The surface covered by this nanobody is a mostly helical patch on an acylphosphatase from Bacteroidota, where nonpolar side chains lie among charged ones. All structures and outcomes described here are computed rather than measured, so real binding may differ.

Target sequence: MPIAFEITIKGKVQGVFYRASTRDKATELGISGWCMNLDNGDVLIHAEGERVDLNALLLWCKVGPPKAKVDQVLHRETELKNYSGFRIRRA

Starting nanobody: EVQLVESGGRLVRTGGSLRLSCAASGFISSIKVMGWFRQAPGKEREVVAAISLSDGLTWHADFVKGRFTISRDNAKNTVYLQMNSLKPEDTAVYYCAAGEIGFSLSRMKYWGQGTQVTVSS

This is the structural model for those sequences.
Amino acid sequence: MPIAFEITIKGKVQGVFYRASTRDKATELGISGWCMNLDNGDVLIHAEGERVDLNALLLWCKVGPPKAKVDQVLHRETELKNYSGFRIRRA
Amino acid sequence: EVQLVESGGRLVRTGGSLRLSCAASGFISSIKVMGWFRQAPGKEREVVAAISLSDGLTWHADFVKGRFTISRDNAKNTVYLQMNSLKPEDTAVYYCAAGEIGFSLSRMKYWGQGTQVTVSS
């Protein structure tokens, strides 16, 4: 029974391969959706999948790729959009 | 083909500790995740803990967080479940599982035969 999370990543998270690493991790976890950079410096993620996999993605998001400095990971449950695959999206 | 063999399940007292082991063999290059699941009598099988073999990311269910820890020994193709502060509610058959994508029960391709853990008052 898939569900959807909106996830907001705050910190030094742009220009450090965060979005590409998120796509790779989401794909490994079987999660669909997208991620994108926001103008305020955040990364925004829409993620759809099983709750256990989404919770694993949240744990990964707190660390991110090696050059990221993650200050905060926020999430809320949101509506499923039934995306296919996981993509990097333009703002 | 991948074979998974669990060991370490036994009777212990409330508050006790156990370590379960799961040895993987066969065509293990095809698996990306391993995990521990449990099934108590009359209940559905549920994920206890899981580990990504690619980067070592671990996940633990809320009902065991702080008490159980999944770990691995890549040299022996073995994952462990360290179980501390055991409660009677932890009584179940514990299964090792492996798969290619994600930690959820529906995604697991290979299963062990299970090892019984019984926690007495």

Residues are numbered sequentially along each chain, not by an antibody scheme. In the binder's CDR2 loop, Ser52 and Ser54 hydrogen-bond to target Glu28, Asp55 pairs with target Lys25, and Leu57 and Trp59 rest against the helices. CDR3 contributes Gly102, Phe103, Ser104 and Arg107. Each design is made from the best so far, called the current lead, beginning with this one.

The first design changes phenylalanine 103 to arginine and serine 104 to aspartate. Against the target, it is predicted to perform far worse than the current lead. Phe103 lies against target Leu29 and Ala56, and Ser104 against target Glu50, but the edited binder cannot be placed reliably. A charge on a nonpolar patch and an acid beside another acid are both plausible causes.

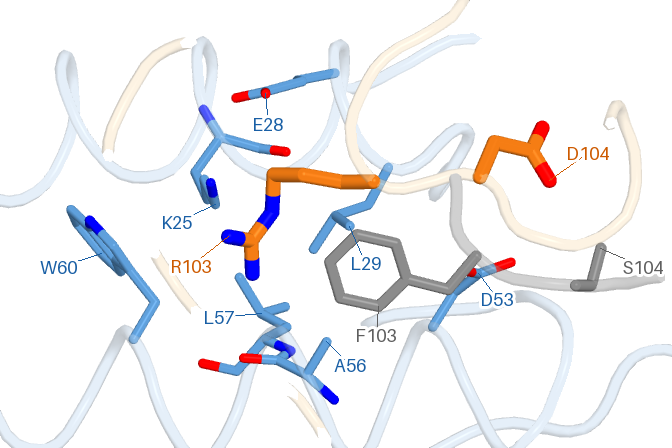
Phenylalanine 103 to arginine and serine 104 to aspartate, laid onto the earlier pose, with old side chains gray, new ones orange and target residues, including Leu29, Asp53 and Ala56, blue. Throughout, dashed lines are the polar contacts of just the one model drawn; only those that persist from model to model count as bonds in the text.

Changing phenylalanine 103 to valine and arginine 107 to lysine looks, in the prediction, like a large step backward. No dependable bound structure emerges. Valine may be too short to fill the ring's place, and lysine might alter the hydrogen bond from Arg107 to the backbone of target Gly30, but this design cannot separate the two effects.

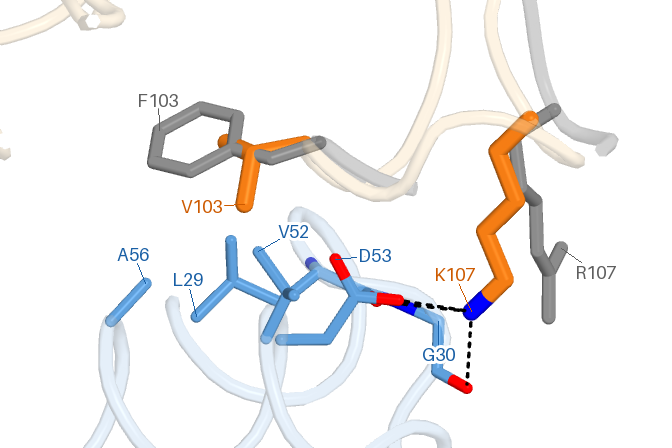
Phenylalanine 103 to valine and arginine 107 to lysine, with target Leu29, Gly30 and Ala56.

Editing leucine 57 to valine and arginine 107 to threonine produces far looser predicted binding. Leu57 touches target Lys25, Ala56 and Trp60, while Arg107 reaches target Gly30. Both replacements are shorter and may fail to span those distances, although the new complex is too uncertain to inspect.

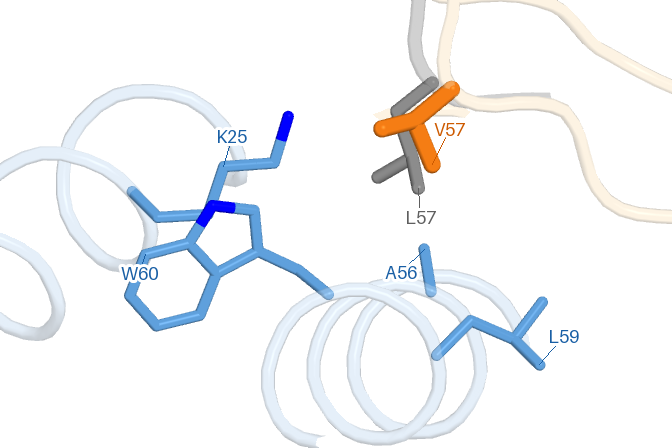
Leucine 57 to valine, with target Lys25, Ala56, Leu59 and Trp60.

With aspartate 55 to serine and methionine 108 to isoleucine, the binder is a much weaker computed hit than the current lead. Its position on the target becomes uncertain. Serine cannot reproduce the salt bridge to target Lys25, which suggests one explanation. Met108 has no consistent target contact, but replacing it could affect the shape of CDR3.

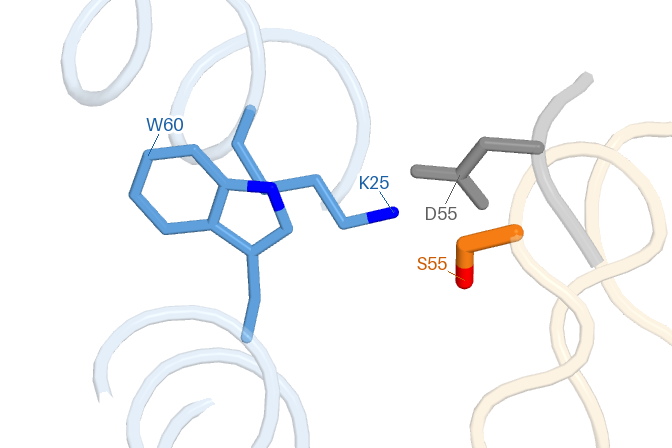
Aspartate 55 to serine, with target Lys25 and Trp60.

On changing serine 52 to threonine, predicted affinity increases. Serine hydrogen-bonds to target Glu28, whereas threonine packs against that residue. Its extra methyl group probably improves the fit while adding little bulk. This design becomes the current lead, and Thr52 is carried forward.

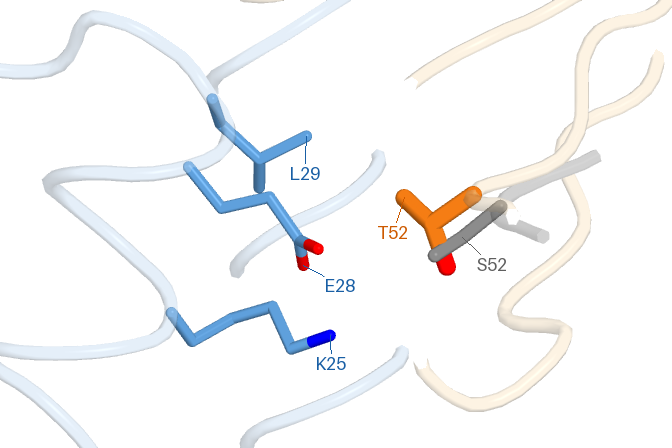
Serine 52 to threonine, with target Lys25, Glu28 and Leu29.

The design combining aspartate 55 to tyrosine with glycine 102 to methionine is expected to perform far worse than the current lead. It has no convincing modelled complex. Tyrosine removes the charge that pairs with target Lys25, and methionine adds bulk where Gly102 makes a backbone-to-backbone hydrogen bond with target Glu28. Either could be responsible.

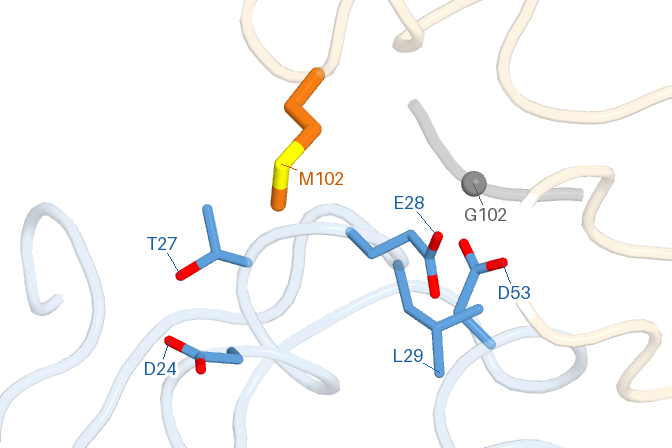
Glycine 102 to methionine, laid onto the earlier pose, with target Thr27, Glu28 and Leu29.

Aspartate 55 to glutamate looks like a major setback in the calculation. The salt bridge to target Lys25 survives, and the close approach to the like-charged target Glu28 disappears. However, binder Leu57 loses contact with target Lys25 and Ala56, and binder Arg107 loses its bond to target Gly30. Accommodating one extra methylene group apparently disturbs both loops, so conserving charge is not enough.

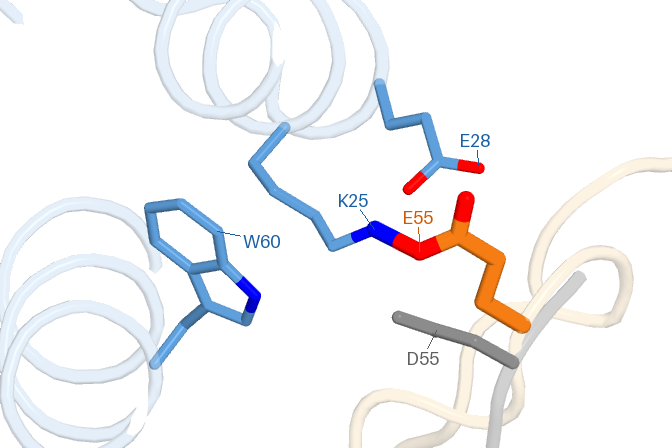
Aspartate 55 to glutamate, with target Lys25, Glu28 and Trp60.

Phenylalanine 103 to leucine gives looser modelled binding than the current lead. In that lead, the ring touches target Leu29, Val52 and Ala56. Leucine keeps the first two contacts and the backbone hydrogen bond to target Asp53, but misses Ala56. This patch seems to reward the ring's reach as well as its hydrophobicity.

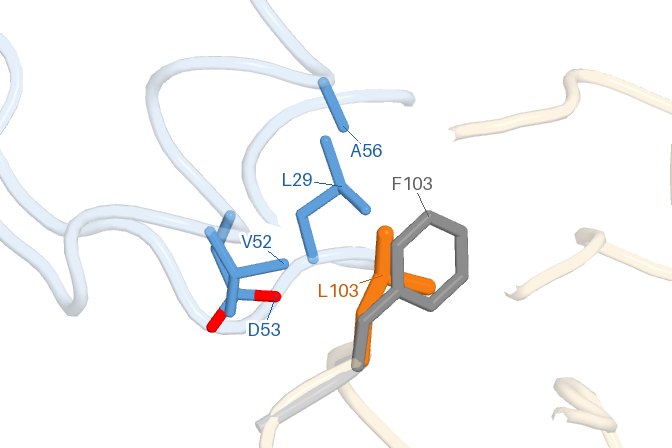
Phenylalanine 103 to leucine, with target Leu29, Val52, Asp53 and Ala56.

Leucine 57 to phenylalanine, together with isoleucine 101 to alanine, makes a stronger predicted hit. Phe57 keeps leucine's contacts with target Lys25, Ala56 and Trp60 and adds target Leu59. Where Ile101 rests on target Gly30, Ala101 only grazes the stretch from Thr27 to Gly30.

The surrounding interface also adjusts. Binder Val47, in the framework, meets target Val52, binder Thr52 hydrogen-bonds to target Lys25, and the backbone of binder Ser104 bonds to target Asp53. Meanwhile, binder Trp59 and Phe103 lose contact with target Asn55 and Val52, respectively. The broader ring may cover the helices better, or the smaller alanine may let CDR3 settle. Both edits are carried forward in the new current lead.

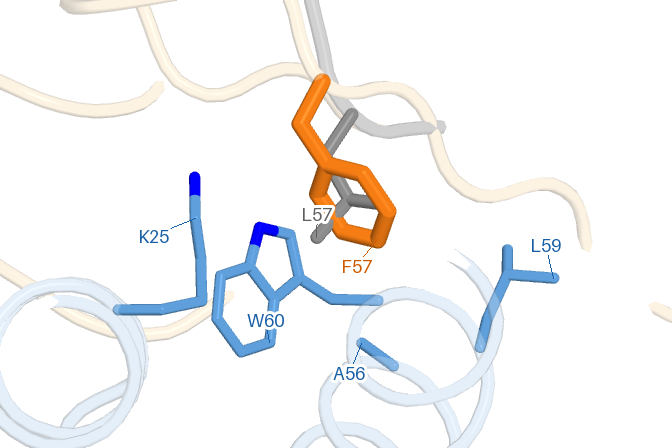
Leucine 57 to phenylalanine, with target Lys25, Ala56, Leu59 and Trp60.

With phenylalanine 57 to valine and arginine 107 to glutamine, the design is predicted to perform far worse. Valine only brushes target Lys25, Ala56 and Trp60, and the contacts just gained by binder Val47, Thr52 and Ser104 vanish. Gln107 hydrogen-bonds to target Asp53, which the lead's arginine merely skims, but that bond apparently cannot offset the losses.

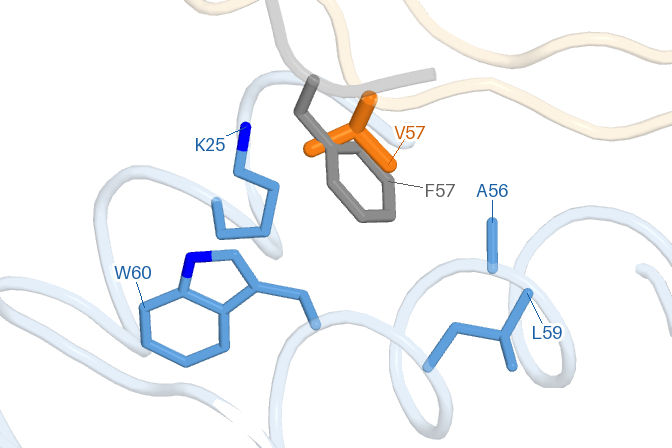
Phenylalanine 57 to valine, with target Lys25, Ala56, Leu59 and Trp60.

Serine 104 to arginine looks like a step backward for predicted binding. Both residues lie against target Glu50 and bond to target Asp53 through their backbone. Arginine replaces serine's side-chain hydrogen bond to Asp53 with a salt bridge, yet binder Val47 parts from target Val52. The larger side chain may cost more in fit than its charge returns.

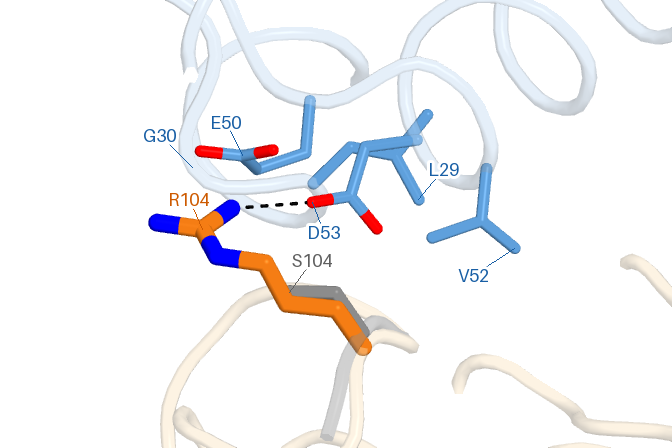
Serine 104 to arginine, with target Glu50, Val52 and Asp53.

Editing phenylalanine 57 to tryptophan and serine 104 to glutamine produces much looser computed binding. Tryptophan retains target Ala56, Leu59 and Trp60 but loses Lys25. Glutamine still touches target Glu50 and hydrogen-bonds to target Asp53, though the backbone bond is gone, as is the contact between binder Val47 and target Val52. Either replacement may be too large.

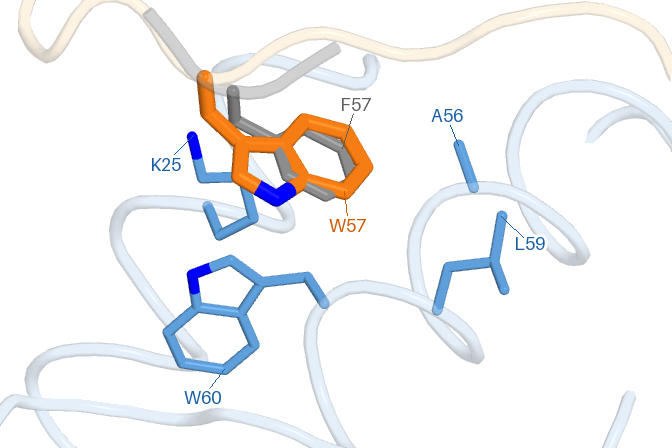
Phenylalanine 57 to tryptophan, with target Lys25, Ala56, Leu59 and Trp60.

Arginine 107 to lysine yields a predicted hit comparable to the current lead. Arginine has only glancing contact with target Gly30 and Asp53, whereas lysine hydrogen-bonds to the Gly30 backbone and forms a salt bridge with Asp53. The contacts do not explain the lack of gain, and Arg107 stays. This tolerance hints that valine 103 is the costly edit in the earlier pairing with lysine, although the backgrounds differ.

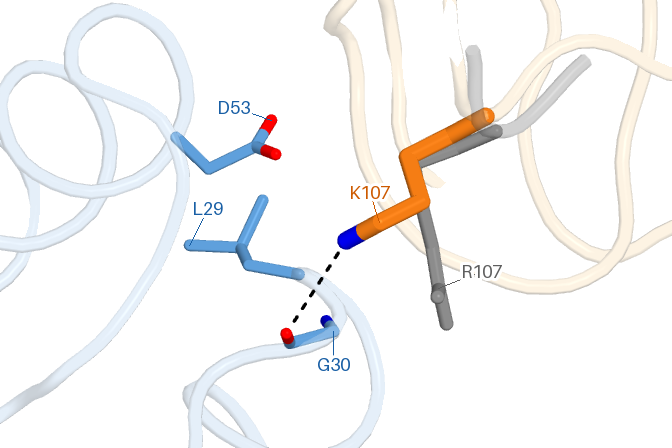
Arginine 107 to lysine, with target Leu29, Gly30 and Asp53.

On changing glycine 102 to arginine, expected affinity falls sharply. Glycine bonds backbone to backbone with target Glu28, while the arginine variant finds no reliable placement. Such a close approach probably leaves little room for a long side chain, which also fits the earlier design containing methionine here.

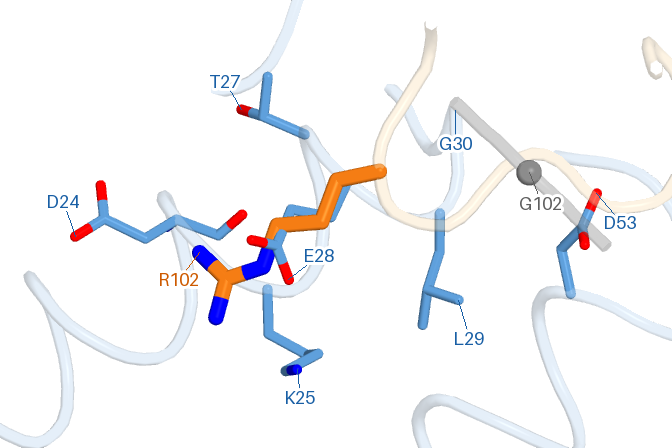
Glycine 102 to arginine, laid onto the earlier pose, with target Thr27, Glu28, Leu29 and Gly30.

The threonine 52 to lysine form is predicted to perform far worse than the current lead. Lysine still touches target Glu28, but threonine's hydrogen bond to target Lys25 is lost, along with the bond from binder Ser54 to Glu28. A long, positive side chain may crowd this site or be repelled by Lys25, despite the nearby acid.

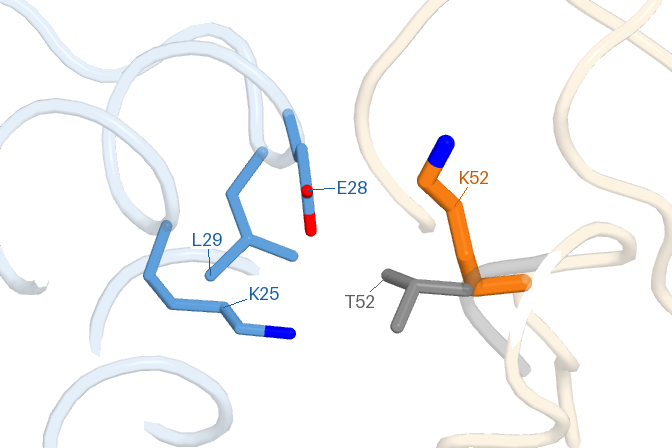
Threonine 52 to lysine, with target Lys25, Glu28 and Leu29.

Phenylalanine 57 to glutamine with alanine 101 to leucine looks, as modelled, like a large step backward. Glutamine trades the ring's packing for hydrogen bonds to target Lys25 and the backbone of target Ala56. Leu101 sits more firmly on target Gly30 than alanine does. Binder Val47 loses its packing, Thr52 its hydrogen bond and Ser104 its backbone bond. Polar contacts may substitute poorly for the ring, though renewed bulk at 101 could also contribute.

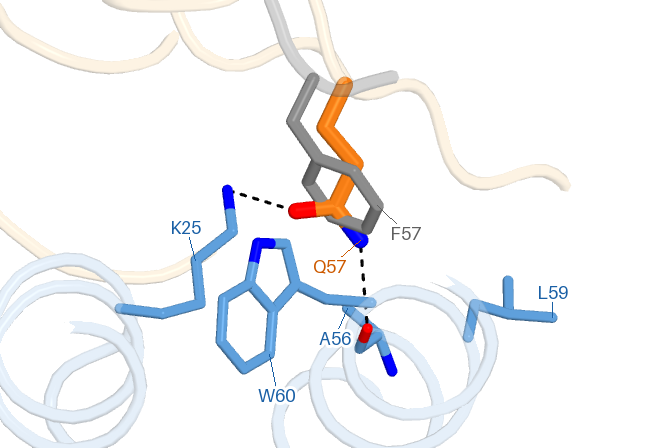
Phenylalanine 57 to glutamine, with target Lys25, Ala56, Leu59 and Trp60.

Serine 104 to methionine produces looser predicted binding. Methionine keeps the contact with target Glu50 and adds target Val52, but forfeits both the side-chain and backbone hydrogen bonds to target Asp53. The extra nonpolar contact seems insufficient to replace them.

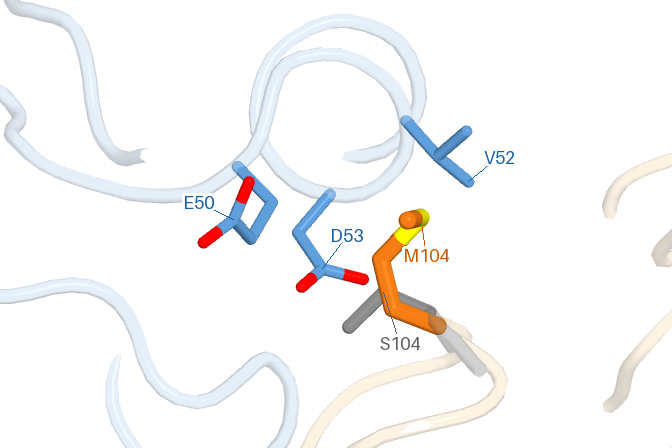
Serine 104 to methionine, with target Glu50, Val52 and Asp53.

The best design overall carries serine 52 to threonine, leucine 57 to phenylalanine and isoleucine 101 to alanine. It is predicted to be far better than the starting nanobody, and its interface is modelled with confidence.

Final nanobody: EVQLVESGGRLVRTGGSLRLSCAASGFISSIKVMGWFRQAPGKEREVVAAITLSDGFTWHADFVKGRFTISRDNAKNTVYLQMNSLKPEDTAVYYCAAGEAGFSLSRMKYWGQGTQVTVSS

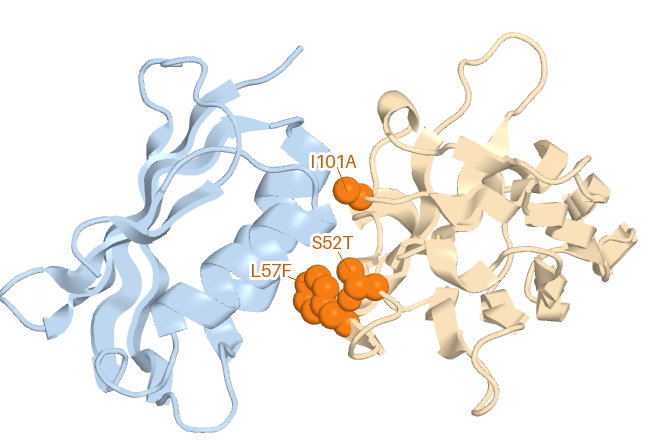
The whole final complex, with the target pale blue, the binder pale orange and the side chains that differ from the start as orange spheres.

Against this target, the predictions favor a binder with aromatic side chains over the helices and compact residues around them. Binder Phe57 covers target Lys25, Ala56, Leu59 and Trp60, with its benefit seen only alongside a small alanine at 101. Binder Phe103 covers target Leu29 and Ala56, while binder Trp59 and Val47 meet target Val52. The target's charged residues are best served by short polar partners: binder Thr52, Ser54 and Asp55 around target Lys25 and Glu28, and binder Ser104 at target Asp53. Glycine suits the close backbone approach at binder position 102, and position 107 accepts arginine or lysine.

The predictions disfavor longer side chains such as lysine at binder position 52, glutamate at 55, arginine at 102, and arginine or methionine at 104, as well as losing the ring at 103. Valine, glutamine and tryptophan at 57 also fare poorly, though each is tried only with another edit. A new salt bridge or hydrogen bond should not be expected to help when it comes at the expense of the surrounding fit.